# Designing a minibinder against ferric uptake regulation protein

Target, ferric uptake regulation protein: MESSDLRSVGLKVTLPRLKILEMLEHSSTRHLSAEDIYRQLMDGGEDIGLATVYRVLTQFESAGLVTRHHFEGGHAVFELERGGHHDHLVCFSCGRVEEFHDETIEKRQRQLAKDHGFRMTEHSLIIYGECEACQRGETPASKLRPRSAVSQASQHDD

Starting binder: DDDDDDFKMSPEEFQDLAEDAEAFFDRFARNNGGINRRERRDMEEFIAEMRRAARKRRRRRRRRRS

The two are predicted to dock like this:
């Protein structure tokens, strides 16, 4: 996706908009919260307030440049809209997010909707689990969420 | 040339946005031991702006229907 997208959706080019768009374009995780963006801008020496970050992300969402996702754990993340549908895996232990797309799953979802008399117009699949790093105990303690009874049950059930 | 139309949102969408923003700002303040006065003012102003936009759009919609 090219960085000239602001003009293509009718948004004036401003420094905050350009910086936030560039950050979303180059993020290796592809999913950033407003807090992530604010902190990275601050670490890079930019004087852009948190309310400004939130306003810009909202303008991008309204213009169709980004998509907002709400995952279990109460935080929202933003990613650039790429025109393709992706589903998500989310780690309960550290919050790591992975994208995936599986045509077989999507075909099954469409058929299931049809069998129930629905025409599917959109869908979202989120699979919660524990990532490989957390399974191996390699995740820094500062990134771990409080453990739950589910984690203890998993140790016993296998 | 009305600034009300910049977001092209329904009154319901503006209201939802205000609620989401308020929750996010409250969580950010808790996680960071508070926020400075300028940031708090800017955040509150954003939320109020969205709520005003929602009310304004509802009034326009009622006028257009009648």
């Amino acid at each position: 996706m090219e960085s000239s997208d602001l003009r293509s959706v009718g948004l004036k080019v401003t420094l905050p908009r350009l910086k936030i768009l560039e950050m979303l374009e180059h993020s290796s995780t592809r999913h950033l919260s407003a807090e992530d963006i604010y902190r990275q801008l601050m670490d890079g020496g930019e004087d852009i307030g948190l309310a400004t970050v939130y306003r810009v992300l909202t303008q991008f969402e309204s213009a169709g440049l980004v998509t907002r996702h709400h995952f279990e754990g109460g935080h929202a993340v933003f990613e650039l809209e790429r025109g393709g549908h992706h589903d998500h895996l989310v780690c309960f232990s550290c919050g790591r997010v992975e994208e995936f797309h599986d045509e077989t799953i999507e075909k099954r979802q469409r058929q299931l909707a049809k069998d129930h008399g629905f025409r599917m117009t959109e869908h979202s699949l989120i699979i919660y689990g524990e990532c490989e790093a957390c399974q191996r105990g390699e995740t820094p303690a500062s990134k771990l969420r409080p453990r739950s009874a589910v984690s203890q049950a998993s140790q016993h059930d296998d | 040339d009305d600034d009300d139309d910049d977001f092209k949102m329904s009154p319901e969408e503006f209201q939802d946005l205000a609620e989401d923003a308020e929750a996010f700002f409250d969580r950010f303040a808790r996680n960071n031991g508070g926020i400075n006065r300028r940031e708090r003012r800017d955040m509150e102003e954003f939320i109020a702006e969205m709520r005003r936009a929602a009310r304004k759009r509802r009034r326009r919609r009622r006028r257009r229907r009648s």

None of these binders has been made or assayed, so every structure and binding outcome is a prediction.

## Trial 1: E39M+D42E

In the binder's second helix, E39 rests against target G49 and L50 and hydrogen-bonds to the L50 backbone, while binder D42 grazes target A51. What does E39M+D42E do?

Result: Predicted binding is essentially unchanged, and the starting binder remains the working design. M39 gives up the backbone bond but leans on target Y38, which may compensate. E42 only skims target G49 and A51.

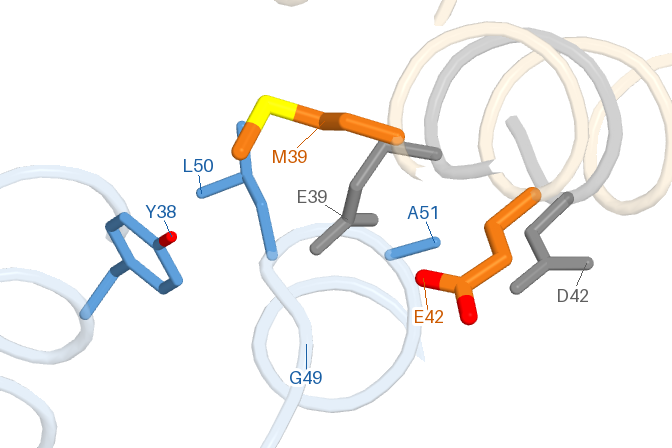
E39M+D42E near target Y38, G49, L50 and A51, with old side chains gray, new ones orange and target residues blue. Here and below, any dashes link polar atoms that lie close in one sampled model; only those that persist from model to model count as bonds in the text.

## Trial 2: L17V

L17, in the binder's first helix, sits against target T58. How does the smaller side chain of L17V fare?

Result: The swap is predicted to boost binding and joins the working design. V17 still meets T58. Binder M9 also reaches T58 and binder F24 gains target E35, although binder E39 stops packing against target L50. Valine may let its neighbors settle closer.

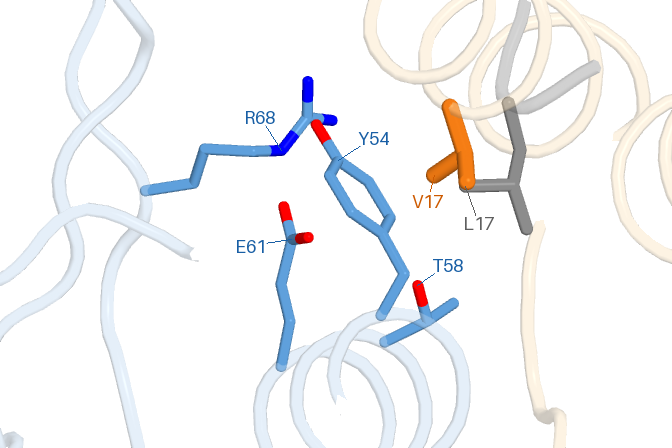
L17V beside target Y54, T58, E61 and R68.

## Trial 3: R38H+M43R

On the second helix, binder R38 has no lasting target contact, whereas M43 lies against target L50, A51 and Y54. What follows from R38H+M43R?

Result: This variant is predicted to bind more weakly and is set aside. H38 finds no partner, R43 merely brushes A51, and the binder shifts, losing the bond from its E39 to the L50 backbone. A charge on this nonpolar patch is the likely cause, though neither swap is tried alone.

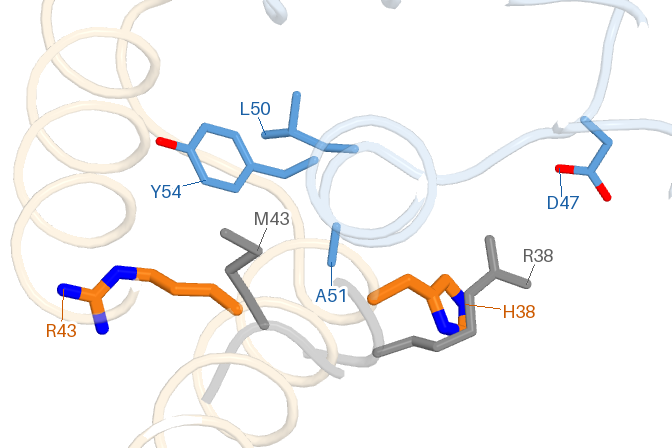
R38H+M43R with target D47, L50, A51 and Y54.

## Trial 4: R38Q

Binder R38 still has no steady partner on the target. Does removing its charge with R38Q matter?

Result: Binding is predicted to stay about level, so the working design keeps arginine. Glutamine makes no steady contact either, suggesting that this position contributes little and that M43R was the more damaging swap in trial 3.

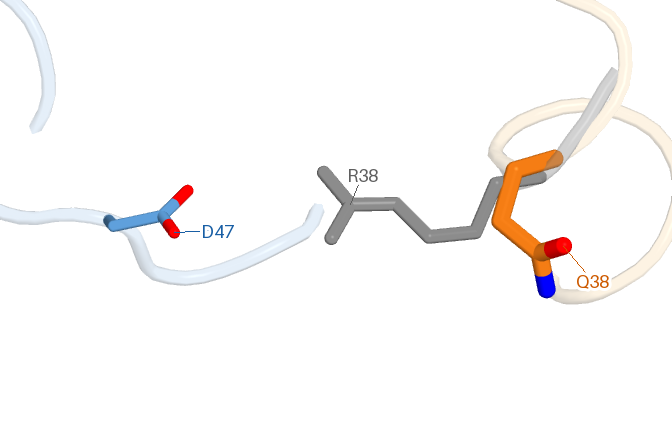
R38Q near target D47.

## Trial 5: A21V+E39K

First-helix A21 touches target Y54. Binder E39 contacts target G49 and hydrogen-bonds to target Y38 and the L50 backbone. What happens with A21V+E39K?

Result: The pair is predicted to diminish binding greatly and is dropped. The binder cannot be placed reliably, so its new contacts are unknown. Lysine cannot accept a hydrogen bond as glutamate does, and branched valine may crowd Y54; either could be responsible.

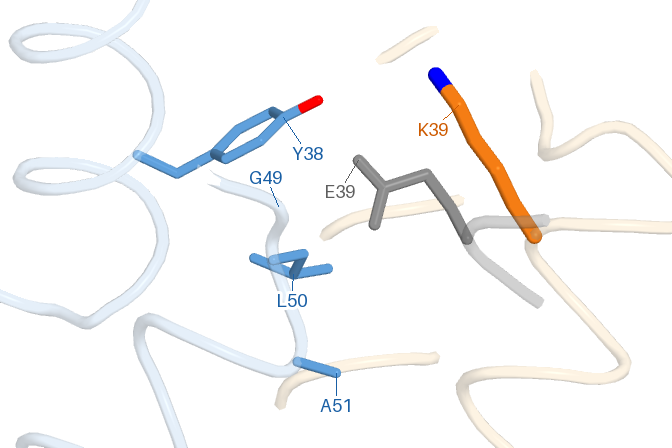
E39K, overlaid on the earlier design's pose, with target Y38, G49, L50 and A51.

## Trial 6: A21Y

Binder A21 meets target Y54 with just a methyl group. What comes of placing an aromatic ring there with A21Y?

Result: The binder is predicted to bind far more weakly, and alanine stays. Y21 touches target A51 and Y54 and hydrogen-bonds to the A51 backbone, so the contacts alone do not explain the loss. The ring may be too bulky for the helix to sit comfortably.

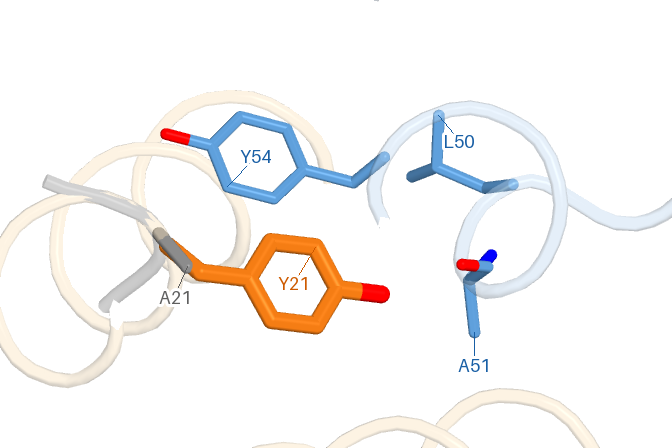
A21Y beside target L50, A51 and Y54.

## Trial 7: F25M+M43F

F25 on the binder's first helix grazes target L50, and M43 on its second covers target L50, A51 and Y54. How does exchanging their side chains, F25M+M43F, affect binding?

Result: Tighter binding is predicted, and both swaps are carried forward. M25 has no steady target contact, F43 covers the same patch as before, and binder E39 regains its packing against L50. A rigid ring may be more useful at 43 than at 25, but the two effects cannot be separated.

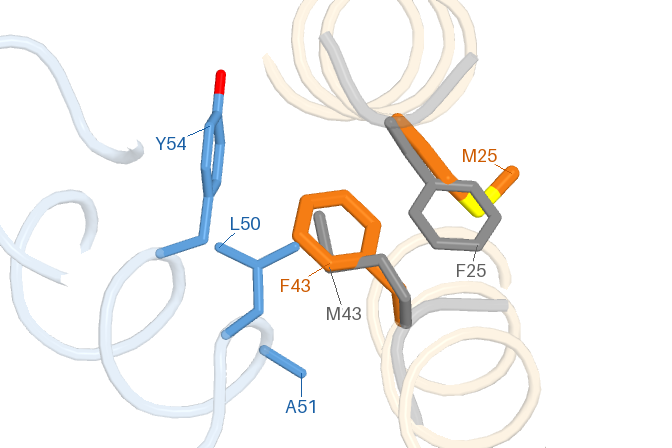
F25M+M43F with target L50, A51 and Y54.

## Trial 8: A21F+R27K

Along the binder's first helix, A21 adjoins target Y54 and R27 hydrogen-bonds to target H75. What is the effect of A21F+R27K?

Result: Together they are predicted to diminish binding sharply, and neither is kept. F21 contacts target A51 and Y54, K27 only skims target G74 and H75, and binder E39 loses its hold on target G49 and L50. The resemblance to A21Y points to crowding at 21, though the lost H75 bond may contribute.

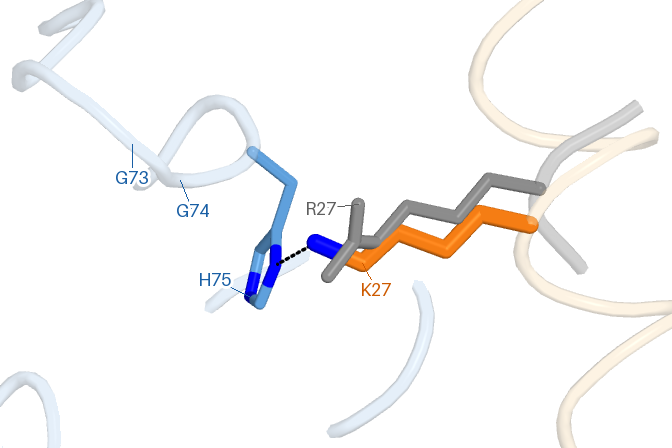
R27K near target G73, G74 and H75.

## Trial 9: E39F+F46L

Binder E39 hydrogen-bonds to target Y38 and the L50 backbone. Farther along the second helix, F46 lies across target Y54, R55 and T58. Where does E39F+F46L lead?

Result: Much weaker binding is predicted, leaving the working design as it is. No dependable bound arrangement emerges. Phenylalanine cannot reproduce glutamate's hydrogen bonds and leucine offers less surface than a ring, so both sites may suffer.

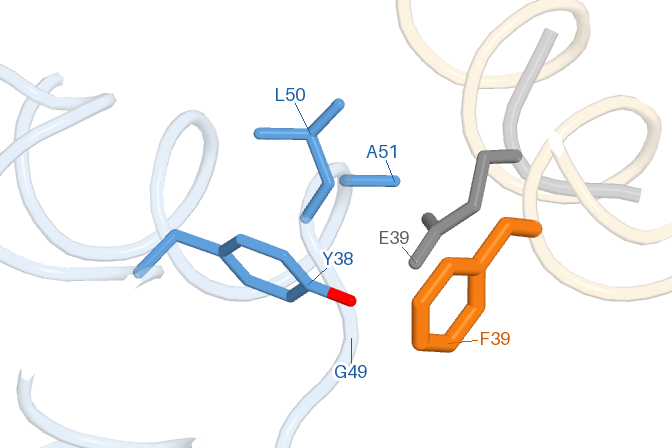
E39F with target Y38, G49, L50 and A51.

## Trial 10: D16G+N31S

In the binder's first helix, D16 lightly touches target R68, and N31 does the same with target E35. What does D16G+N31S change?

Result: The variant is predicted to bind more weakly and is discarded. Neither new residue keeps a steady target contact. Glycine may destabilize the helix or remove an attraction to R68, but a cost from the shorter serine is also possible.

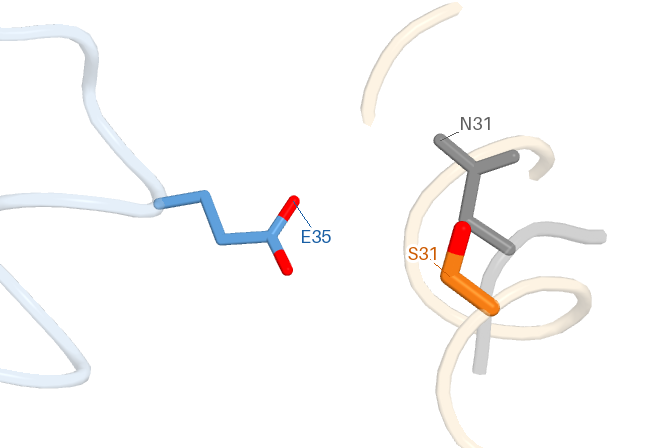
N31S near target E35.

## Trial 11: D4E+F46Y

D4, in the binder's opening loop, brushes target Q59, while binder F46 spans target Y54, R55 and T58. How does D4E+F46Y turn out?

Result: These swaps are predicted to diminish binding greatly and are not adopted. E4 has no stable contact. Y46 keeps Y54 and R55 but hydrogen-bonds to T58 in place of packing against it, and binder D20 loses a bond to target H70. The added hydroxyl may fit poorly in a snug site, although D4E cannot be ruled out.

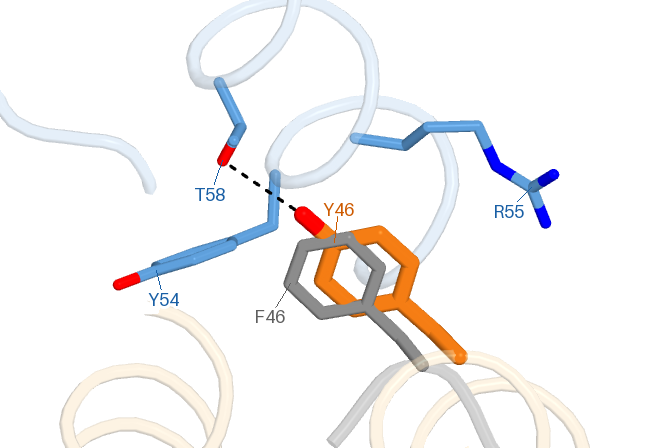
F46Y beside target Y54, R55 and T58.

## Trial 12: F7Y+F24L

Binder F7, in the opening loop, rests on target T58 and Q59. First-helix F24 contacts target A34, E35, L50 and Y54. What does F7Y+F24L bring?

Result: This binder is predicted to bind more tightly and becomes the working design. Y7 adds target S62, and L24 retains all but A34. Binder R27 gains a salt bridge to E35, and binder E39 trades its bond to target Y38 for one to the target A51 backbone. Binder F28 lets go of E35, and binder N32 of target R39. The smaller leucine may allow a better seating, though tyrosine could share the credit.

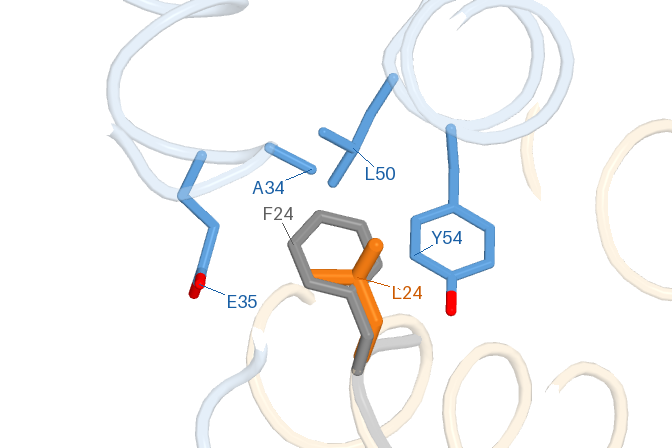
F24L, with the old binder overlaid on the new pose, among target A34, E35, L50 and Y54.

## Trial 13: E39I+F46M

Binder E39 now hydrogen-bonds to the target backbone at L50 and A51, and binder F46 still covers target Y54, R55 and T58. What happens under E39I+F46M?

Result: The prediction is for far weaker binding, so both swaps are dropped. There is no trustworthy placement from which to read contacts. Isoleucine's side chain cannot bond to the backbone, which plausibly compounds the loss of the ring at 46.

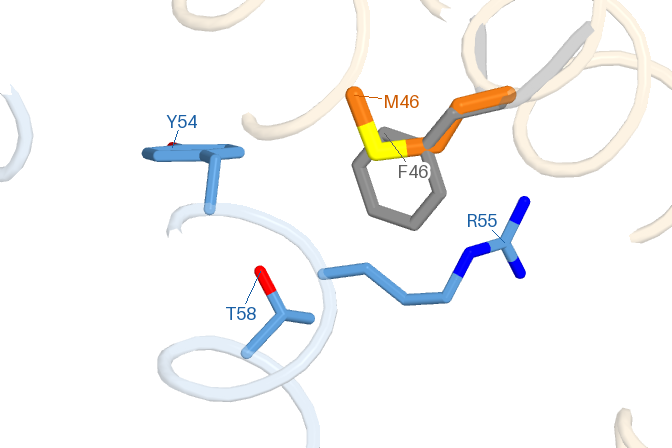
F46M, overlaid on the earlier design's pose, with target Y54, R55 and T58.

## Trial 14: F43A

On the binder's second helix, F43 presses against target L50 and A51. What does trimming it with F43A do?

Result: This single swap is predicted to diminish binding severely, and phenylalanine stays. A43 hardly reaches A51. Binder M25 picks up L50 and binder L24 picks up target A34, but these apparently cannot replace the nonpolar surface that the ring buried.

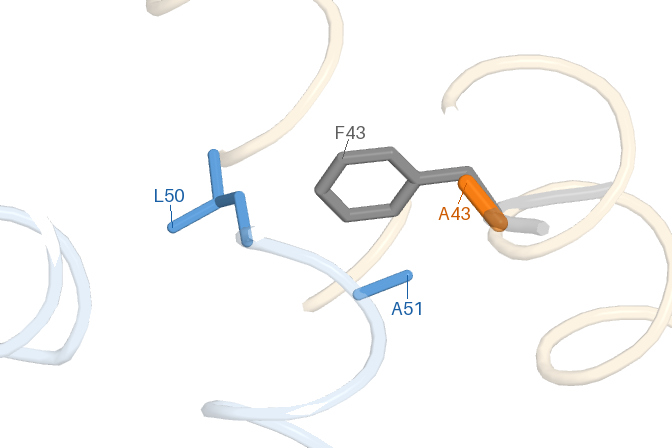
F43A beside target L50 and A51.

## Trial 15: L24Q+R27H

First-helix L24 nestles among target E35, L50 and Y54, while binder R27 forms a salt bridge with E35 and a hydrogen bond with target H75. How does L24Q+R27H compare?

Result: The variant is predicted to bind much more weakly and is set aside. Q24 retains only Y54, and H27 keeps H75 but loses the salt bridge. A polar amide probably suits the surface around L50 poorly, and the lost charge pairing may add to the cost.

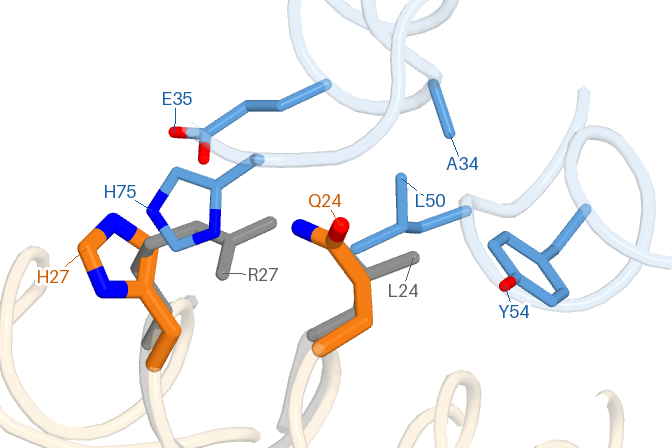
L24Q+R27H with target A34, E35, L50, Y54 and H75.

## Trial 16: R27D+F43A

Binder R27 links target E35 and H75, and binder F43 covers target L50 and A51. What is the outcome of R27D+F43A?

Result: Weaker binding is predicted, and the working design stands. D27 still bonds to H75 but cannot pair with E35, while A43 scarcely meets A51. The missing ring probably drives the loss. The drop is milder than with F43A alone, which the contacts do not explain, so a positive charge at 27 may not be essential.

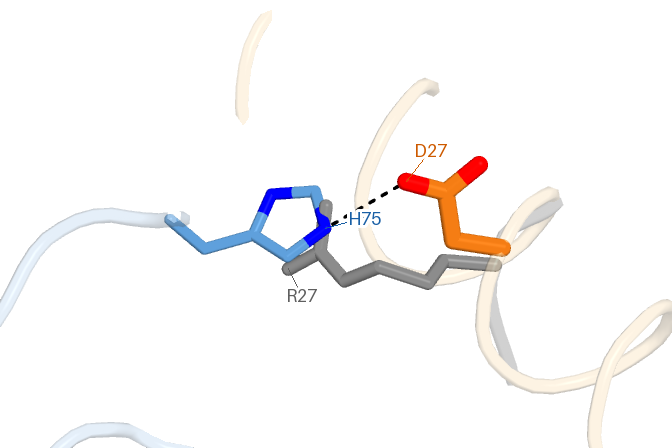
R27D near target H75, with the old binder overlaid on the new pose.

## Trial 17: F46M

The ring of binder F46 lies over target Y54, R55 and T58. What does flexible methionine do there when F46M is made alone?

Result: It is predicted to diminish binding and is not kept. M46 holds Y54 and R55 but misses T58, and binder E39 loses target G49 and L50. Binder D6 gains contacts, including a salt bridge to target R17, without making up the difference. The ring may help position the whole second helix.

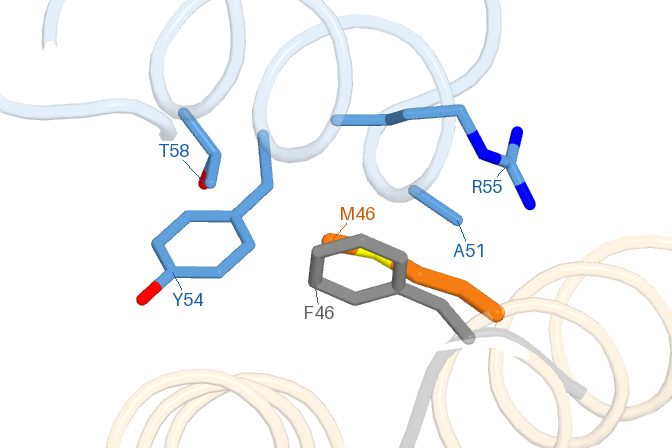
F46M among target A51, Y54, R55 and T58.

## Trial 18: K8W+F28V

In the binder's opening loop, K8 hydrogen-bonds through its backbone to target S62. First-helix F28 leans on target Y38 and L50. What results from K8W+F28V?

Result: The pair is predicted to diminish binding greatly, and neither swap is retained. W8 preserves the backbone bond, while V28 touches target E35 and L50 but no longer Y38. Losing that aromatic contact is a likely cause, though the bulky tryptophan may also matter.

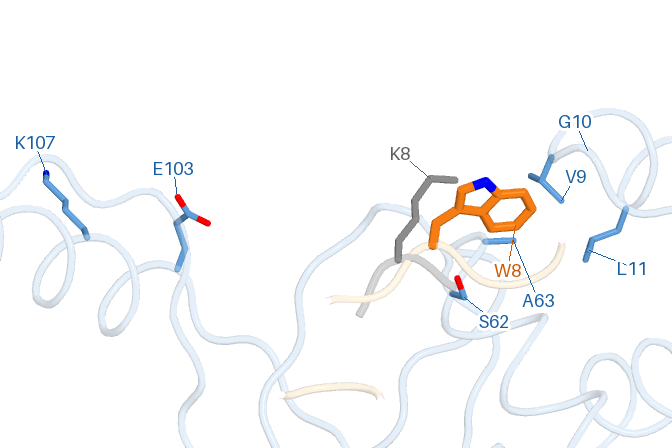
K8W with nearby target residues including V9, L11, S62 and A63.

## The final design and what this target wants

The best design overall comes from trial 12. It carries F7Y+L17V+F24L+F25M+M43F and is predicted to bind far more tightly than the starting binder.

Final binder: DDDDDDYKMSPEEFQDVAEDAEALMDRFARNNGGINRRERRDFEEFIAEMRRAARKRRRRRRRRRS

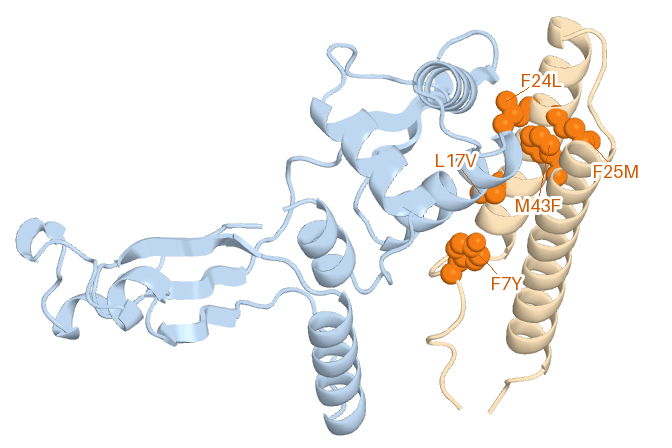
The final complex, with the target pale blue, the binder pale orange and side chains that differ from the start as orange spheres.

The predictions favor a closely fitted nonpolar face over target Y38, L50, A51, Y54 and T58. On the binder, this means phenylalanine at 43 and 46, and probably at 28, alongside smaller residues: valine at 17 and alanine at 21. Leucine at 24 and tyrosine at 7 are favored as a pair.

Around that face, the predictions favor glutamate at binder 39, hydrogen-bonded to the target backbone at L50 and A51, although methionine is tolerated there alongside D42E. Binder R27 pairs with target E35 and bonds to target H75. Binder D20 and E49 form modelled salt bridges with target R68 and R55, respectively, but no trial varies them.

The predictions argue against bulk at binder 21, a very small side chain at 43 and replacing the ring at 46. Paired swaps also cast doubt on a charge at 43, a polar residue at 24, a hydroxyl at 46, glycine at 16, and lysine, phenylalanine or isoleucine at 39.